The target is a polymerase beta nucleotidyltransferase domain-containing protein from the Patescibacteria group.

Target sequence: MKTNPLSKYQDKISELAQKHHISYLALFGSHARGEAKQDSDIDLLVDFKRTPDLIELYDAEQDYARLLKKDLDFVTVGGLNKYIKPYILPDLITLYGTRPTSIS

Starting minibinder sequence: RRYRRYYKYLRPVNPAGAEEEERLLKEAEKRFEEELKKLKGVGEKFREKGEKLADVFIREFVNEYMPEFAADQVDSFVDRLKDALRRIIDRLAN

A model of the two together, with the target as the first chain:
């Protein structure tokens, strides 16, 4: 079982997920692999209970960036394609919710 | 890669033709304008928020619609897209 490097934020991560109607949030990339440096961006895979519009997506991303005090990038589950998946799916560490069947 | 902040993972080289790039640009403009019309306000605050929304939009659009393009094709497309989205922002800010 992979160690969650953001475990100290878990209560606030869950609070923001509920606020923004997020059904699944997971960490990937260098932070999930334990290879992150001081200035590494945080990479998050996100799925919502309903498809967000652009403003809703921006607002959620900004709330998490403020919480984690780092630049971060959302990748939506809907935005995954066959060329991106091999770099994302192997590293996933669940932060909130249930992994969608579309990427299981 | 000049625009790494908008796309993080390269894909196999598969050059797109000018017609496909033009179709994607028109699709992007339509979608962004539909989304930007939901933003309230006018003037400078509208422009500031619009530019931030454009950054998010470009990242999502490139990852969704241009997975087979070479990185330099994506860079040139992003230049065109940024210009087009700025024009939409300016039009709707007034």
């Amino acid at each position: 079982m992979k160690t969650n490097p953001l475990s100290k934020y878990q209560d606030k991560i869950s609070e923001l997920a509920q606020k923004h109607h997020i059904s699944y949030l997971a960490l990937f990339g260098s932070h999930a692999r334990g290879e992150a440096k001081q200035d590494s961006d945080i990479d998050l895979l996100v799925d919502f209970k309903r498809t967000p519009d652009l403003i809703e997506l921006y607002d959620a991303e900004q709330d998490y960036a403020r919480l984690l005090k780092k630049d971060l990038d959302f990748v939506t589950v809907g935005g995954l394609n066959k060329y991106i998946k091999p770099y994302i799916l192997p590293d996933l560490i669940t932060l909130y919710g249930t992994r969608p069947t579309s990427i299981s | 890669r000049r625009y790494r902040r908008y796309y993080k993972y390269l894909r196999p080289v598969n050059p797109a033709g000018a017609e496909e790039e033009e179709r994607l640009l028109k699709e992007a403009e339509k979608r962004f304008e539909e989304e930007l019309k939901k933003l309230k306000g006018v003037g400078e605050k509208f422009r500031e928020k619009g530019e931030k929304l454009a950054d998010v939009f470009i990242r999502e659009f490139v990852n969704e619609y241009m997975p087979e393009f070479a990185a330099d094709q994506v860079d040139s497309f992003v230049d065109r897209l940024k210009d087009a989205l700025r024009r939409i922002i300016d039009r709707l800010a007034n």

All structures and binding outcomes described here are computed, not measured.

Design 1 carries Y9R+K52Y and ranks far worse than the starting binder, which serves as the initial reference. In that reference, binder Y9 lies against target F28, I84, Y87 and I88, and binder K52 against target Y58. The variant cannot be placed reliably. A charge in the hydrophobic patch around Y9 is a plausible cause, although neither edit is tested alone.

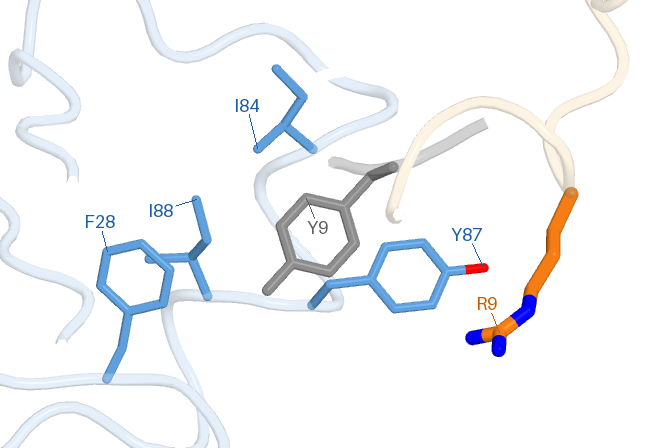
Y9R overlaid on the reference pose near target F28, I84, Y87 and I88, with the old side chain gray, the new one orange and target residues blue. In every panel, a dashed line is a polar contact in that particular model; the description keeps to bonds found in a majority of the models.

With P12Y+K38D, design 2 is far less likely to bind, by the model. Binder loop residue P12 originally touches target Y83, while K38 in helix 2 forms a salt bridge with target D53. The new pose is uncertain, but aspartate may turn that attraction into repulsion, and tyrosine may crowd the loop.

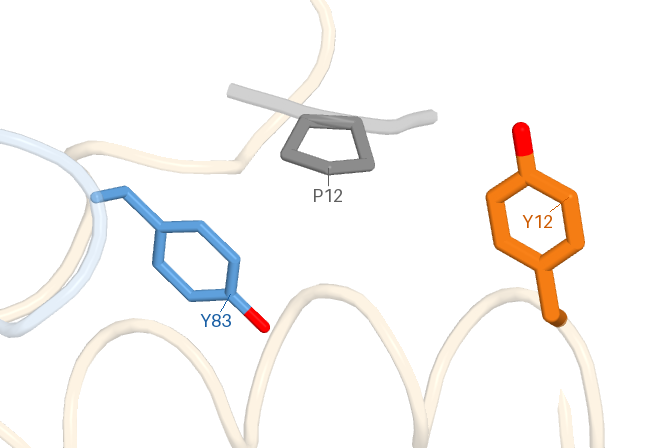
P12Y overlaid on the reference pose beside target Y83.

In design 3, F57S+P67I sharply decreases predicted affinity. Both positions lie in binder helix 3, where F57 meets target L54 and P67 meets target N81 and Y83. No dependable pose emerges, so it is only an inference that a small, polar serine covers target L54 poorly.

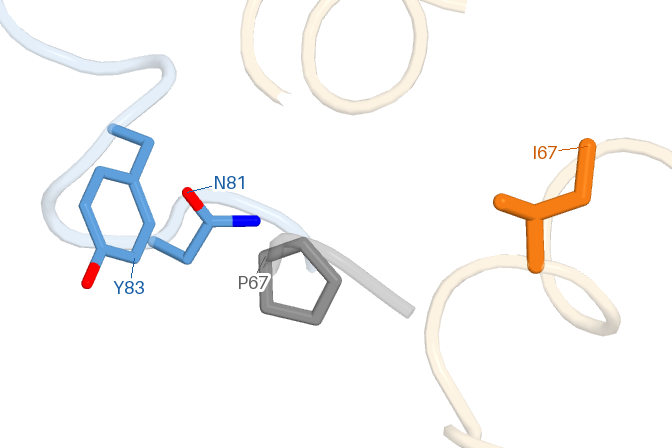
P67I overlaid on the reference pose beside target N81 and Y83.

Design 4 introduces V42R+M66L and ranks better, becoming the reference. Neither binder position, 42 in a loop or 66 in helix 3, touches the target consistently before or after, so direct contacts do not explain the gain. Elsewhere, binder R5 gains salt bridges to target D43 and D73, while binder K8 loses its bridge to D43 and binder E68 stops resting on target Y83.

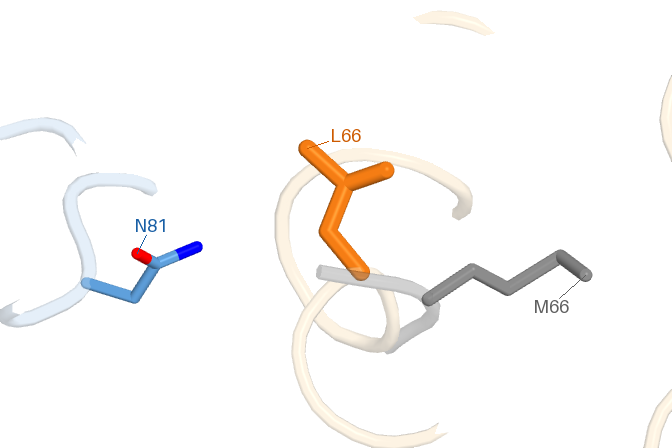
M66L shown with target N81.

V56F, in design 5, is predicted to weaken binding. In binder helix 3, phenylalanine keeps valine's contacts with target L54, L57 and Y58 and extends to E61. One turn along the helix, however, binder E60 loses its hydrogen bond and packing with target T76. The larger ring may disturb this polar neighbour.

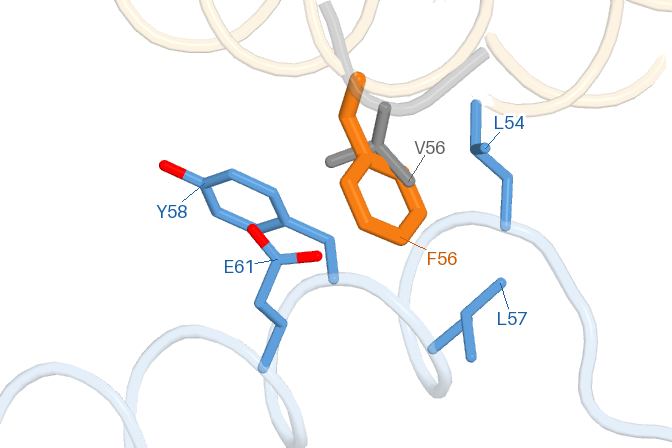
V56F among target L54, L57, Y58 and E61.

Design 6 combines V56F+E60L, and the modelled interface improves. Binder F56 reaches the same target residues as in design 5, while L60 gives up the hydrogen bond to target T76 and only grazes target L54, L57 and F74. Since V56F alone ranks worse, E60L makes the difference in this background, perhaps because leucine suits the nonpolar surroundings of the ring better than a carboxylate does. Both edits enter the reference.

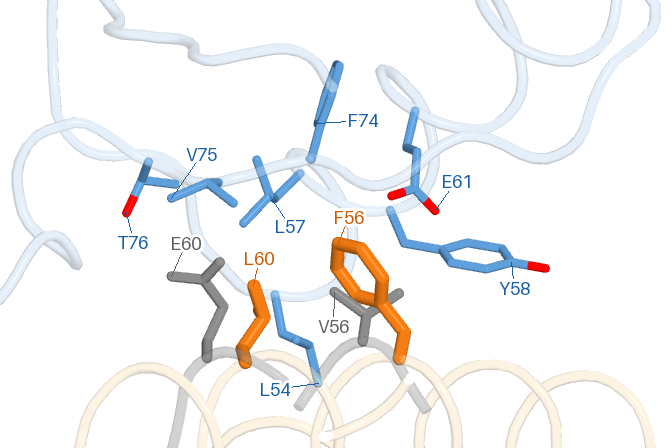
V56F+E60L with target L54, L57, Y58, E61, F74 and T76.

With E35W+F56M, design 7 ranks far worse. Tryptophan in binder helix 2 removes a negative charge close to target D53, but also a hydrogen bond to the backbone of target L54. Methionine keeps the partners of F56. Binder F32, K38 and K49 lose their packing against target L54, D53 and Y58, respectively. The bulky indole may disrupt this region, but the two edits cannot be separated.

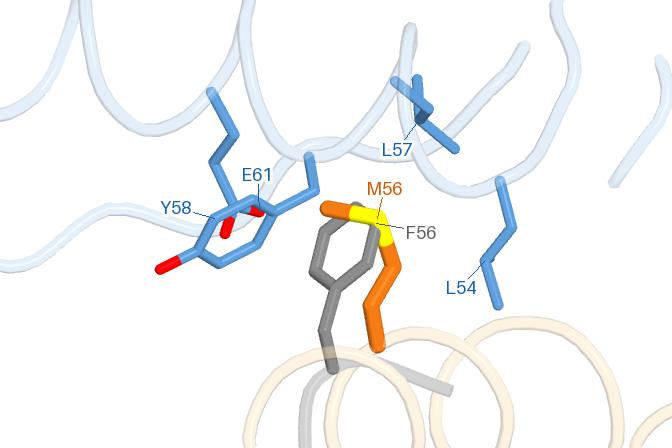
F56M among target L54, L57, Y58 and E61.

Design 8 makes the single edit P67D, and predicted affinity increases. Aspartate stays against target Y83 and forms a hydrogen bond to target N81, which a proline side chain cannot do and which may explain the gain. A backbone hydrogen bond to N81 also shifts from binder N63 to E64, and binder R2 settles against target D41. D67 is carried forward.

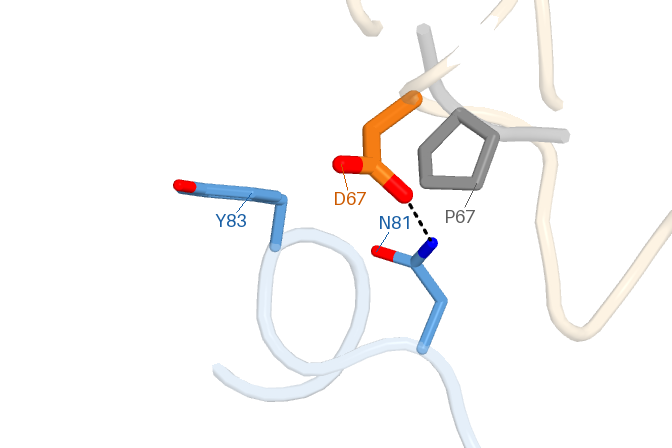
P67D beside target N81 and Y83.

F56W in design 9 is predicted to weaken binding greatly. Tryptophan hydrogen-bonds to target E61 and reaches target F74 and T76, but leaves L54 and Y58 on the target helix. It may be too large to sit where phenylalanine does, and the added contacts apparently do not compensate.

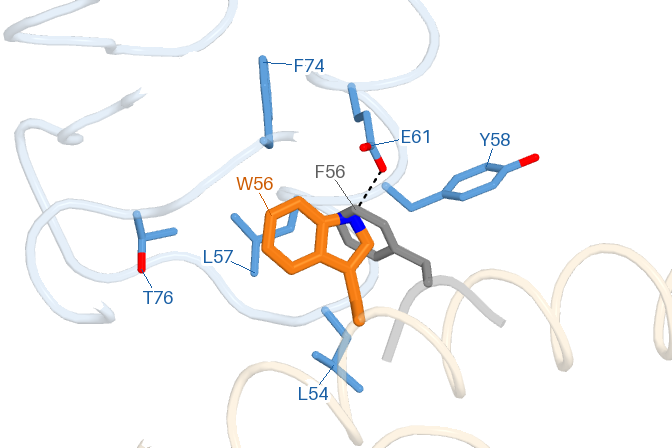
F56W with target L54, L57, Y58, E61, F74 and T76.

Design 10, R2K+L10A, ranks about the same, and the reference stands. In binder helix 1, R2 forms salt bridges with target D41 and D71 and a hydrogen bond to the backbone of target L72, whereas lysine merely lies against D71. Alanine reduces the contact of binder L10 with target Y83 and I84 to a light touch on Y83. The lost contacts seem to count for little here.

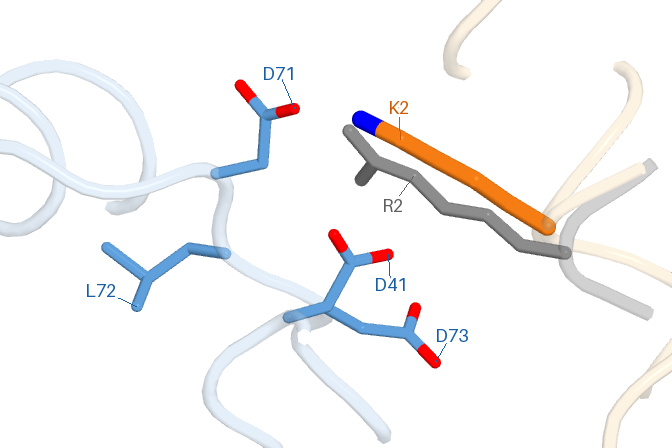
R2K near target D41, D71, L72 and D73.

Under F32L+D67S in design 11, the modelled interface deteriorates markedly. Leucine in binder helix 2 scarcely reaches target L54, against which F32 sits. Serine stays beside target Y83 but lacks the hydrogen bond to target N81, and binder E64 also loses its backbone bond to that residue. Either smaller side chain could be responsible.

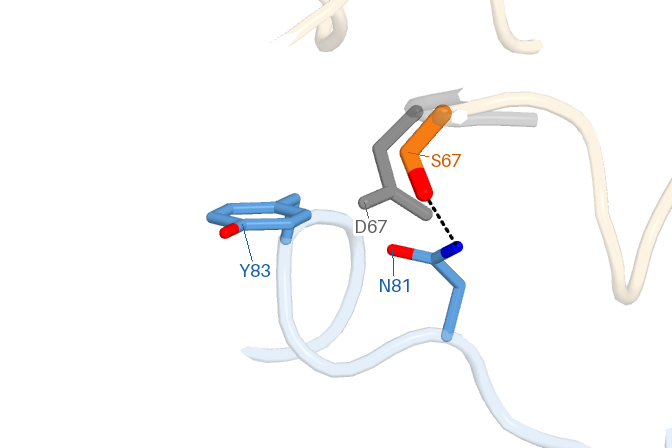
D67S beside target N81 and Y83.

In design 12, N63Q leaves predicted affinity essentially unchanged and is not kept. Asparagine in binder helix 3 brushes target D73, V75, G79 and N81. The longer glutamine is similarly loose, exchanging target G79 for F74 without making a firm contact.

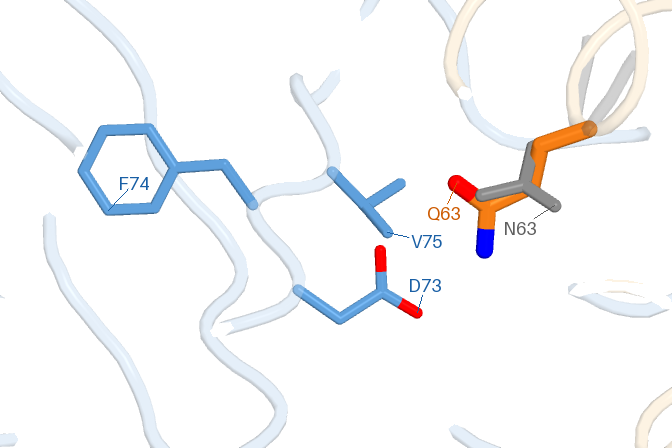
N63Q near target D73, F74 and V75.

Design 13 carries K38R+F57L and is much less likely to bind, by the model. Arginine replaces packing against target D53 with a salt bridge. The binder's new leucine still meets target L54, but binder F32 no longer does. Thinner aromatic cover around L54 may outweigh the charge pair, though neither edit is isolated.

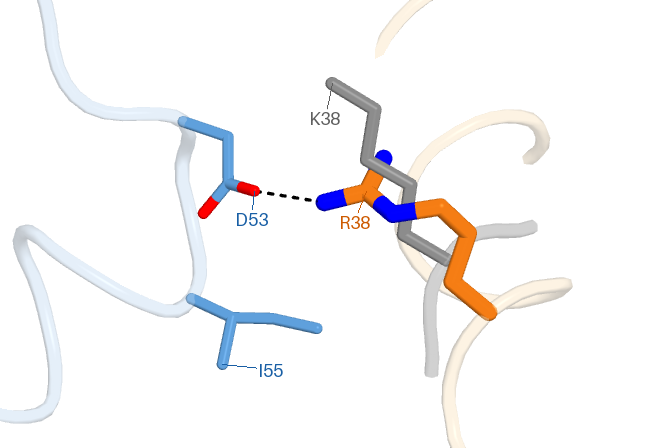
K38R beside target D53 and I55.

P12G+N63Q, in design 14, ranks better and gives a new reference. Binder position 12 has no persistent target contact as either proline or glycine, but its neighbour V13 now rests on target Y83, and binder Q63 sits against target V75. Because N63Q alone is neutral, the gain appears to need P12G, by itself or in combination. Glycine may let the loop adjust toward the target.

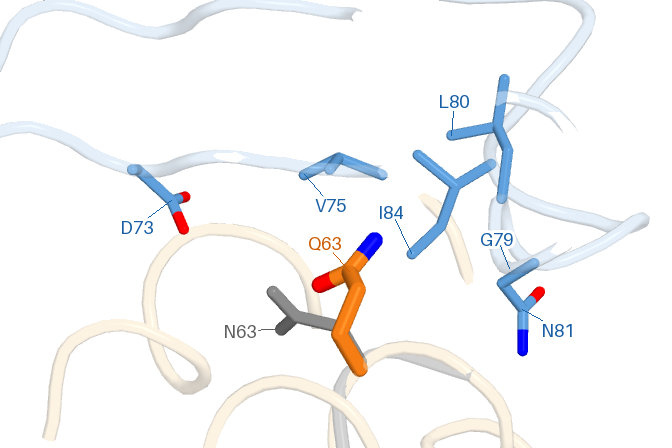
N63Q with target D73, V75, G79, L80, N81 and I84.

Design 15 introduces Y6M+Y65E, and predicted affinity decreases. Methionine in binder helix 1 preserves the contact with target I84, while glutamate in helix 3 loses tyrosine's faint contact with target N81. Adjacent binder E64 loses both its packing against target G79 and its backbone hydrogen bond to N81, suggesting a looser hold on this part of the target.

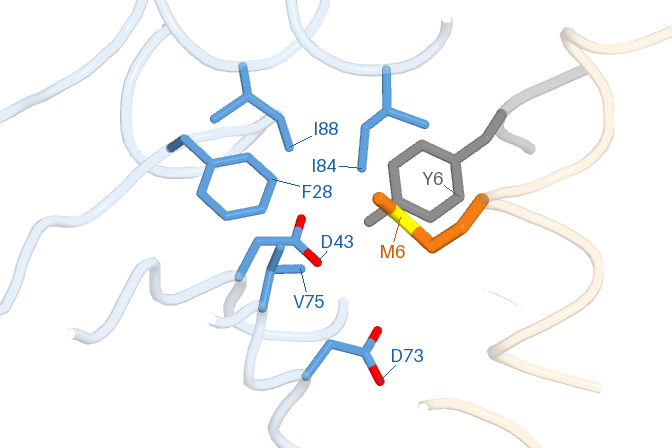
Y6M with target F28, D43, D73, V75, I84 and I88.

With V13F in design 16, the modelled interface deteriorates. Valine in the binder loop touches target Y83, whereas phenylalanine finds no lasting partner, perhaps because the ring does not fit the same space. The salt bridge from binder R2 to target D41 also disappears.

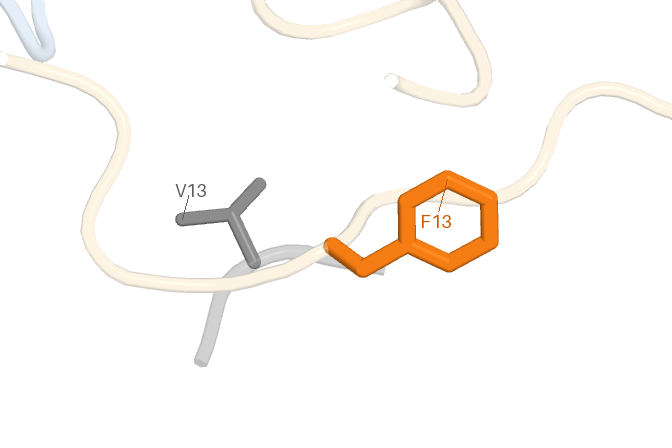
V13F with the reference binder overlaid on the new pose and no target residue close enough to draw.

Design 17, R2H+F56K, ranks far worse. Histidine loses the bonds from binder R2 to target D41 and L72. Lysine forms salt bridges with target E61 and D73 and a hydrogen bond to the backbone of target F74, but gives up target Y58. Binder Y6 and E64 also lose contacts. Since design 10 tolerates losing the R2 bonds, a charge at the largely hydrophobic position 56 is the likelier cause, though this is not tested alone.

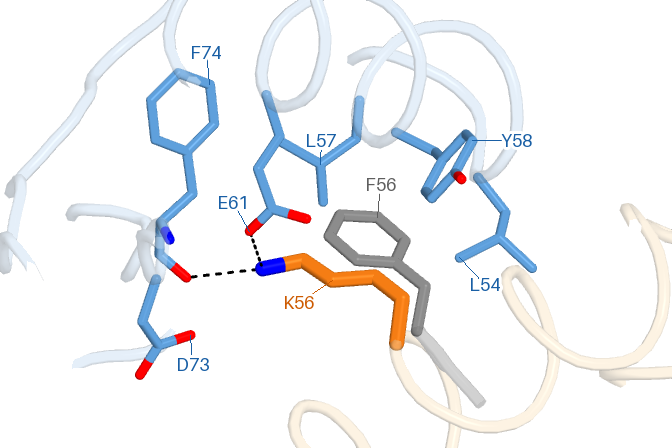
F56K with target L54, L57, Y58, E61, D73 and F74.

The best binder overall is design 14, which carries P12G+V42R+V56F+E60L+N63Q+M66L+P67D. It ranks far better than the start, and its interface is modelled with confidence.

Final sequence: RRYRRYYKYLRGVNPAGAEEEERLLKEAEKRFEEELKKLKGRGEKFREKGEKLADFFIRLFVQEYLDEFAADQVDSFVDRLKDALRRIIDRLAN

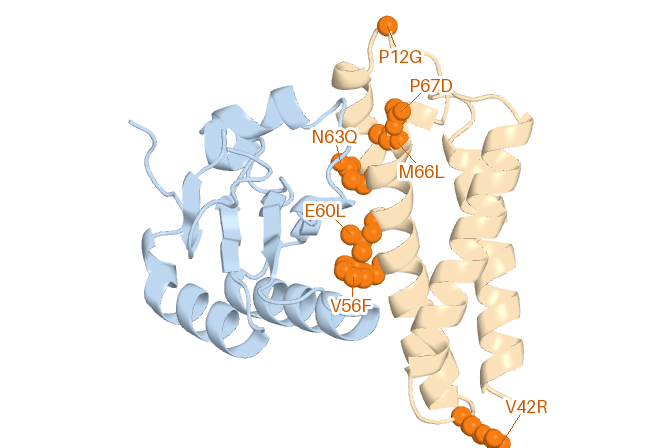
The final complex, with the target pale blue, the binder pale orange and side chains that differ from the start as orange spheres.

The predictions favor a hydrophobic face against target L54, I55, L57 and Y58, supplied by binder F32, L39, L53, F56 and F57. Phenylalanine is favored at binder position 56 when leucine replaces glutamate at 60. Tryptophan at 56 ranks far worse, as do paired edits that put methionine or lysine there or shrink F32 or F57.

Around target N81 and Y83, the model favors a hydrogen-bonding aspartate at binder position 67, valine over phenylalanine at 13, and glycine at 12 together with Q63, which meets target V75. Binder Y6 and Y9 cover target I84, with Y9 also reaching Y87, although their replacements are tested only in pairs. Binder R2, R5 and R59 complement the acidic target residues D41, D43, E61 and D73, with R2 apparently replaceable. The predictions argue against trading hydrophobic contact on the target helix for extra salt bridges or hydrogen bonds.